Editing a minibinder against a bacterial TPS domain

The target was the TPS domain of a bacterial filamentous haemagglutinin FhaB/tRNA nuclease CdiA-like protein: MIINEVTHANPSQLRGMLEVAGHGASVVIANPWGITCNGCGFINTPYASLTTGVPQFDAQGHLTGYRVEKGNVTIEGSGLDAKSQDYLAIMTRALTVNAAIHAKDLQVVLGTNHVDVHTGKVSAITVPNPDKPQYALDVSQLGGMYANKT

The starting design was a 94-residue minibinder: MKVFEVNGFRVTIDVEPDVDRRLDVEVTPVFDSNGRVSALIIDIVDRDSGGSHRFRFDGLDDASRSDRTLIQPFNQFAPDDPNRLIPLVITLRR

Backbone model:
Amino acid sequence: MIINEVTHANPSQLRGMLEVAGHGASVVIANPWGITCNGCGFINTPYASLTTGVPQFDAQGHLTGYRVEKGNVTIEGSGLDAKSQDYLAIMTRALTVNAAIHAKDLQVVLGTNHVDVHTGKVSAITVPNPDKPQYALDVSQLGGMYANKT
Amino acid sequence: MKVFEVNGFRVTIDVEPDVDRRLDVEVTPVFDSNGRVSALIIDIVDRDSGGSHRFRFDGLDDASRSDRTLIQPFNQFAPDDPNRLIPLVITLRR
Repeated sequence: MIINEVTHANPSQLRGMLEVAGHGASVVIANPWGITCNGCGFINTPYASLTTGVPQFDAQGHLTGYRVEKGNVTIEGSGLDAKSQDYLAIMTRALTVNAAIHAKDLQVVLGTNHVDVHTGKVSAITVPNPDKPQYALDVSQLGGMYANKT
Repeated sequence: MKVFEVNGFRVTIDVEPDVDRRLDVEVTPVFDSNGRVSALIIDIVDRDSGGSHRFRFDGLDDASRSDRTLIQPFNQFAPDDPNRLIPLVITLRR
């Protein structure tokens, strides 16, 4: 797995195809300050994840989960193409869908949560002074989610 | 282009092949309980924009799957210009 964590307070702008050349690997893009996808997608990644959560690790350095406290994921413009992935996960406080998401299997986890990667368990967390969106999920008339399984 | 040798791994970082960028790069090995490298953490900071990434390449204790090239057509080092894609290429070889 390759985890791309943004460590500076800047939203990510995802455009074009992220590729793993050689032996494929699953990819996580983590940015607590937000992620916008406009014609983004993935090549040679069995699983892909977009999260505004902070990745959590055990004492051996193995990924254990994500702590989601803030941030938005926005799908706009040319949308998100995850049709070649076995699984797409979106783990965020709020999700705005203004363009199409195409995936085989799609998981969406919304709100302030801890997400366990071994069990898939989602546990609500308390966040001091949270910025609360009006809606956790906002789908405009130009957007949609198209998956074989949710 | 920046090149690092860390615990038998060669790490190559290239952020815009046609433009010289001022990148601060740190490569940190993560060891398992047997003292083998299980992951590499690659911290990249662009001194011009202040953009920063932490890339974690895990599963490196499996030698058959330790060689990887990440090709990313976007990064935090780009200007805020929606029409400009600045690729990031990270190559990991054992």

The site centred on two target strands. The binder's fifth strand paired backbone to backbone with the target's Met1 to Thr7, and its sixth with Glu19 and Ala21. The binder loop that followed reached toward the target's Ser12, Leu14 and Arg15. All structures and outcomes here came from computation, not from an assay. Each variant was compared with the incumbent, the best design so far, and edit positions always refer to the binder.

With serine 52 to asparagine and glutamine 72 to leucine, the binder appeared in the model to bind just as tightly. Asn52 kept a hydrogen bond to the target's Thr7 but lost the backbone pairing there and a bond to His8. Leu72 still lay against the target's Leu18 but could not bond to Asn4. The starting design stayed the incumbent.

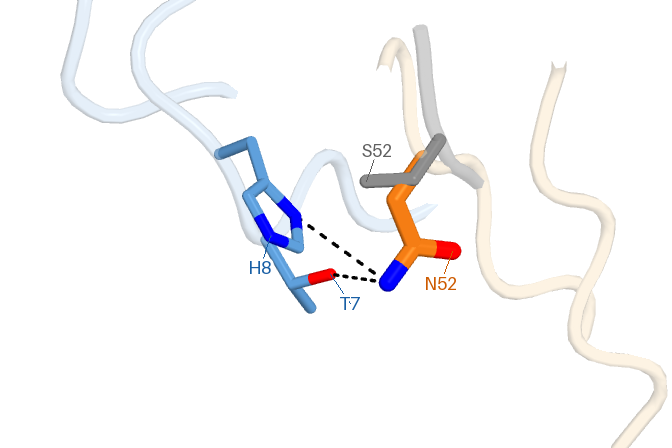
Serine 52 to asparagine near the target's Thr7 and His8, with the old side chain gray, the new one orange and target residues blue. Each close-up shows one of several predicted models, with close polar atoms joined by dashes; some don't hold up in repeat predictions, and the text doesn't count them.

Arginine 68 to alanine with aspartate 81 to asparagine was predicted to weaken binding. Arg68 had rested on the target's Ala25, whereas the short alanine made no lasting contact. Position 81 stayed off the target either way, so the truncation was the likelier cause.

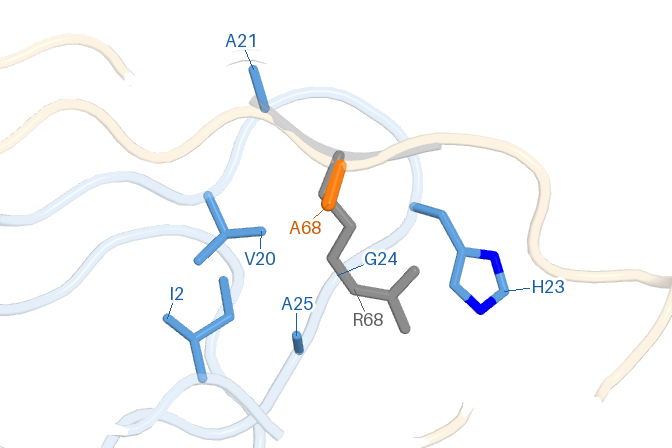
Arginine 68 to alanine, with the target's Ile2, Val20 and Ala25.

Introducing aspartate 61 to glycine left predicted affinity about the same. Neither residue at this loop position held on to the target.

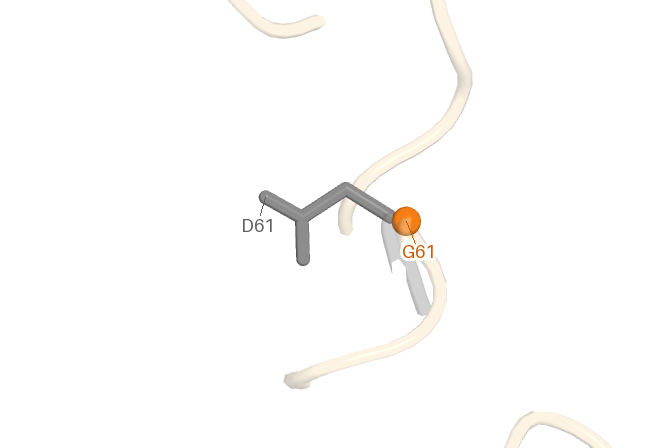
Aspartate 61 to glycine, with no target residue close enough to draw.

Checked in silico, serine 52 to threonine with phenylalanine 55 to glutamine looked like a downgrade. Thr52 leaned on the target's His8 but lost all of serine's hydrogen bonds, including the pairing with Thr7. Gln55 replaced aromatic packing on the target's Asn4 with bonds to Asn4 and the Ile3 backbone. Since an earlier variant had tolerated losing the Thr7 pairing, the missing ring may have mattered, though neither edit was tried alone.

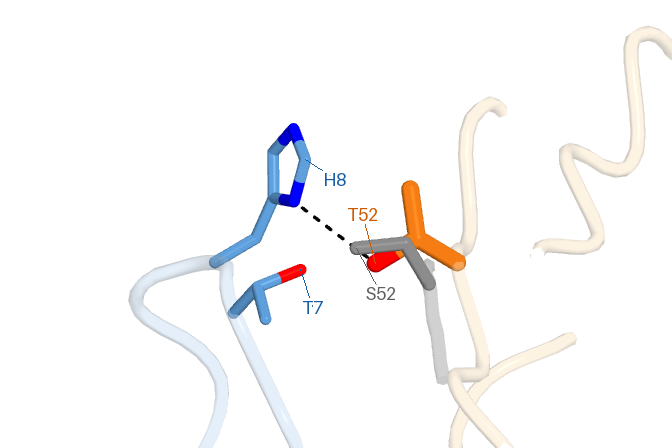
Serine 52 to threonine beside the target's Thr7 and His8.

For arginine 68 to isoleucine with proline 73 to valine, predicted binding moved in neither direction. Ile68 left the target's Ala25 for the hydrophobic Ile2 and Val20, while Val73 gave up proline's packing on Met17 and only grazed Arg15. A gain and a loss may have cancelled, and neither edit was kept.

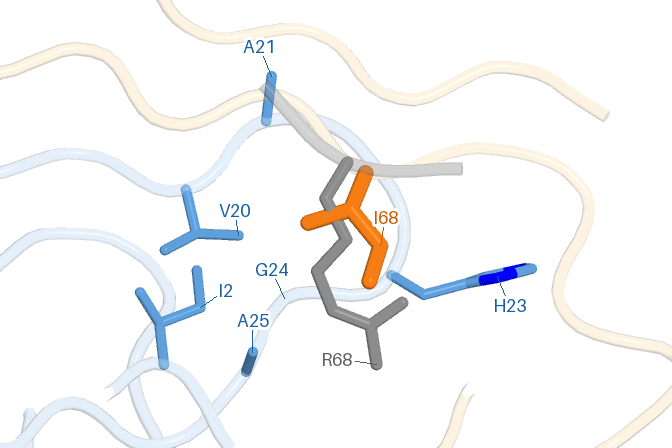
Arginine 68 to isoleucine, with the target's Ile2, Val20 and Ala25.

With arginine 54 to phenylalanine and aspartate 58 to glutamate, the modelled binder appeared to bind less tightly. Both positions kept their strand pairing, and Phe54 added packing on the target's Thr7. Glu58, however, lost aspartate's packing and extra hydrogen bond at the target's Met1. The longer side chain may have fitted the strand's end poorly, though Phe54 could have shared the blame.

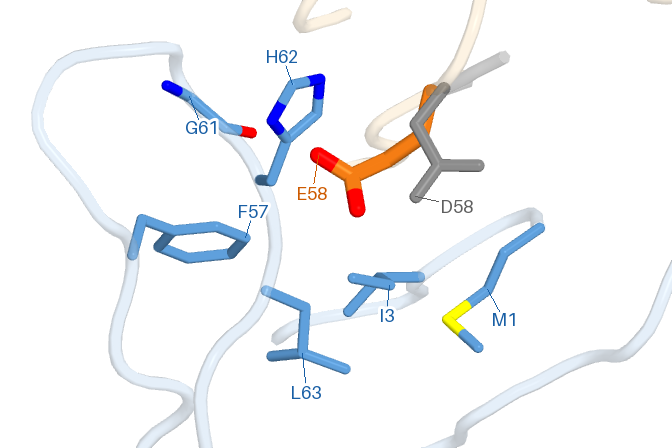
Aspartate 58 to glutamate near the target's Met1, Ile3 and Phe57.

In the computational screen, glutamine 76 to arginine was predicted to weaken binding. Gln76 had hydrogen-bonded to the target's Ser12 and the backbone of Asn10 and Pro11. Arginine kept only the Ser12 bond, suggesting that the shorter, neutral amide suited this loop better.

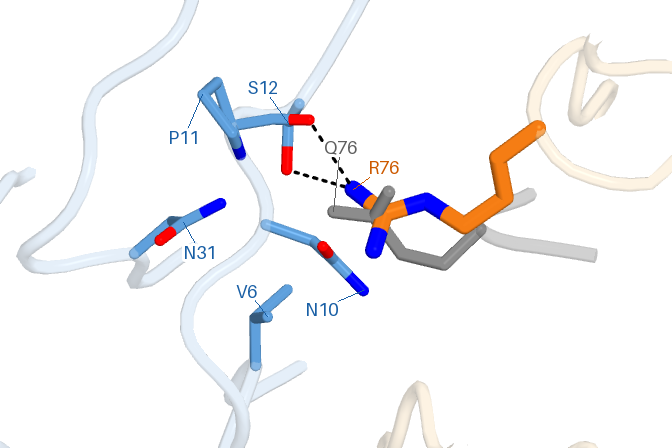
Glutamine 76 to arginine, with the target's Asn10, Pro11 and Ser12.

Introducing phenylalanine 31 to tyrosine left computed affinity essentially unchanged. Phe31 had only brushed the target's Gln60, so little was lost when tyrosine made no steady contact.

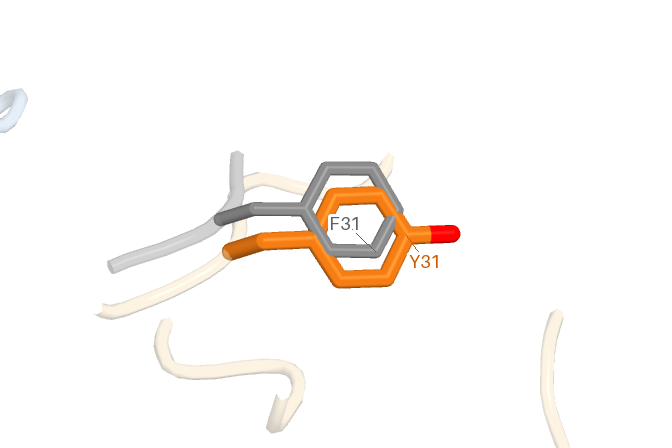
Phenylalanine 31 to tyrosine, with no target residue in drawing range.

In silico, arginine 56 to lysine with phenylalanine 57 to methionine looked like a wash. Lys56 stopped packing on the target's Ile3 but kept the backbone pairing there, along with contacts to the target's Phe57 and Gly61. Met57 covered the target's Ile2, as the ring had. Both edits preserved side-chain character, which probably explained the tolerance.

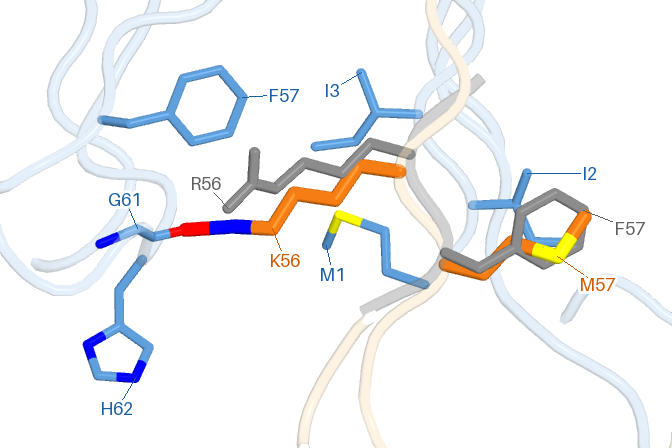
Arginine 56 to lysine and phenylalanine 57 to methionine, with the target's Ile2, Ile3, Phe57 and Gly61.

Aspartate 58 to proline with isoleucine 71 to glutamate sent predicted binding downward. Proline has no backbone NH to donate, and Pro58 lost the hydrogen bonds to the target's Met1, keeping only the packing. Glu71 stayed paired with the target's Glu19 but replaced packing against it with a nearby like charge. Either edit could have done the damage.

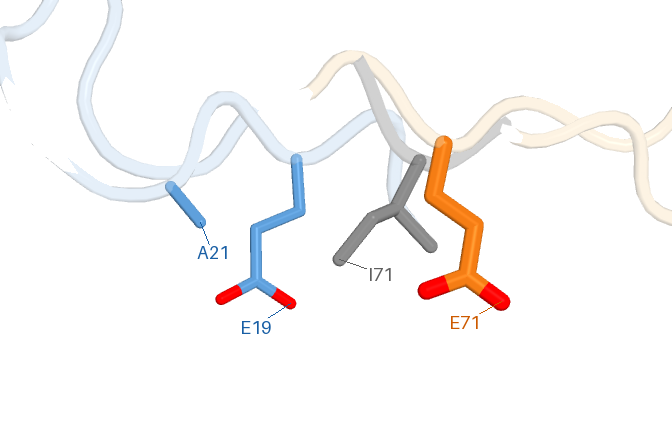
Isoleucine 71 to glutamate beside the target's Glu19 and Ala21.

With serine 64 to glutamine, the binder appeared in the prediction to hold on about as tightly. A glancing contact with the target's His23 became a hydrogen bond from the binder's backbone, while the binder's Pro82 lost its bond to Arg15, perhaps an even trade.

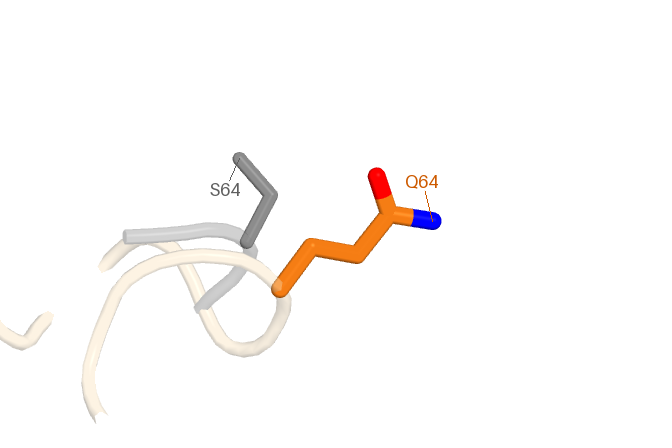
Serine 64 to glutamine, with no target residue near enough to show.

Phenylalanine 74 to proline was predicted to weaken binding. The ring had nestled against the target's Leu14, Leu18 and Ile29, and proline held none of them. The binder also shifted on the target, and its Pro82 and Leu85 let go of Arg15, suggesting that the ring had anchored this loop.

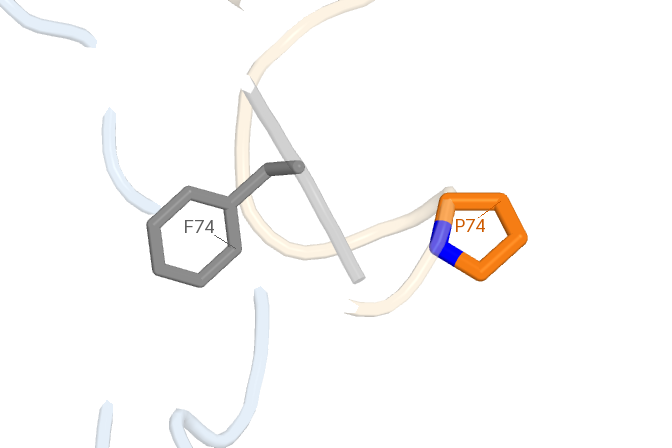
Phenylalanine 74 to proline, with the old binder laid onto the new pose and no target residue close enough to draw.

Introducing arginine 68 to isoleucine alone increased predicted affinity, and this variant became the incumbent. Ile68 traded the target's Ala25 for light contact with Ile2 and Val20, and the binder's Arg65 gained a bond to the Gly24 backbone. A branched hydrophobic side chain plausibly suited this patch better than charged arginine or tiny alanine. The result also implied that Val73 had masked the benefit earlier.

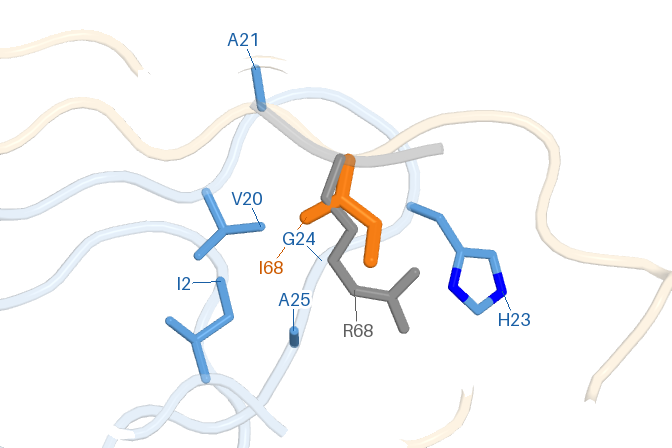
Arginine 68 to isoleucine near the target's Ile2, Val20 and Ala25.

Checked in silico against that incumbent, arginine 65 to phenylalanine with proline 79 to glycine looked like an upgrade, and both edits were carried forward. Phe65 gave up arginine's hydrogen bonds to the target's His23 and Gly24 but still packed on His23. The binder's Asp67 now paired with the His23 backbone, and Ile68 pressed on that residue too. The ring may have helped this stretch settle, although Gly79, which had no steady target contact, could have contributed by loosening its loop.

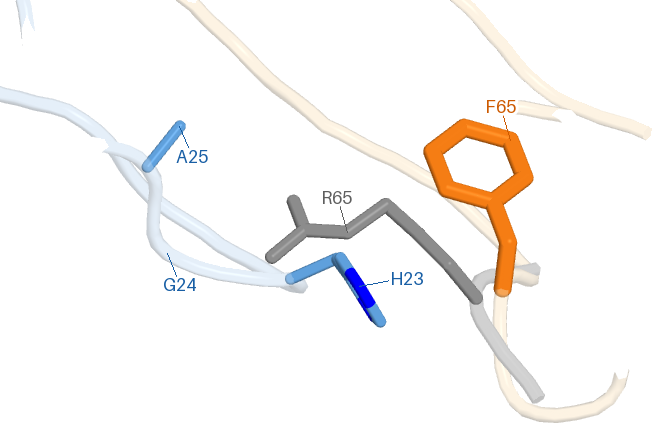
Arginine 65 to phenylalanine, with the target's His23, Gly24 and Ala25.

For valine 30 to isoleucine with aspartate 61 to glycine, the predicted direction was downward. Ile30 just reached the target's Gln60, which valine had not, and position 61 stayed out of contact. Elsewhere, the binder's Phe65 lost its packing on His23, a possible indirect cause.

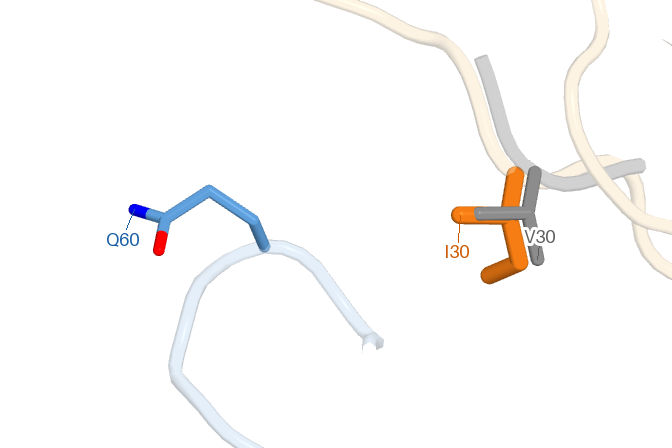
Valine 30 to isoleucine beside the target's Gln60.

With valine 30 to isoleucine alone, the modelled binder appeared to bind just as tightly, and the incumbent stood. The faint contact with the target's Gln60 recurred, but Phe65 kept its hold. This pointed to Gly61, or the combination, as the previous variant's problem, even though Gly61 had been harmless in the starting design.

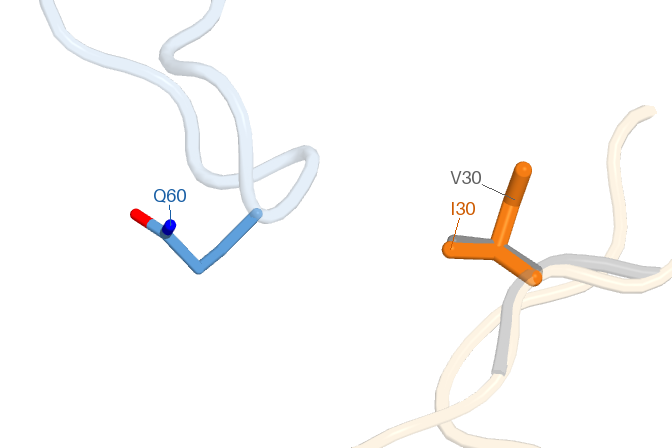
Valine 30 to isoleucine as a single edit, with the target's Gln60.

The best design therefore carried arginine 65 to phenylalanine, arginine 68 to isoleucine and proline 79 to glycine. It was predicted to bind far better than the start, with a confidently modelled interface: MKVFEVNGFRVTIDVEPDVDRRLDVEVTPVFDSNGRVSALIIDIVDRDSGGSHRFRFDGLDDASFSDITLIQPFNQFAGDDPNRLIPLVITLRR

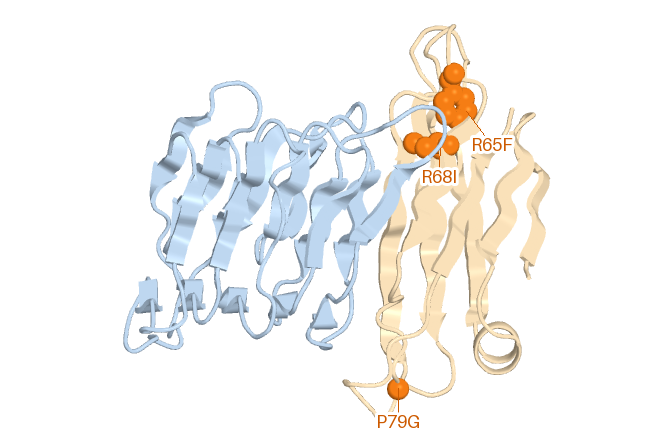
The final complex, with the target pale blue, the binder pale orange and the side chains that differ from the start as orange spheres.

The predictions favored a binder that paired with both target strands: binder positions 52, 54, 56 and 58 along Thr7 to Met1, and 67, 69 and 71 along His23 to Glu19. On that framework they favored hydrophobic side chains, with isoleucine at 68 against the target's Ile2 and Val20, leucine at 70 on Ile2 and Leu18, and phenylalanine at 74 on Leu14. Phenylalanine or methionine served at 57, and glutamine did better than arginine at 76, beside the target's Ser12. With less certainty, because the edits came in pairs, they favored aromatic rings at 55 and 65, against the target's Asn4 and His23, along with aspartate at 58 and proline at 73.

The clearest things to avoid were proline at 74 and arginine at 76. Paired edits also cast doubt on alanine at 68, proline or glutamate at 58, a negative charge at 71 facing the target's Glu19, and glycine at 61 once Phe65 was in place.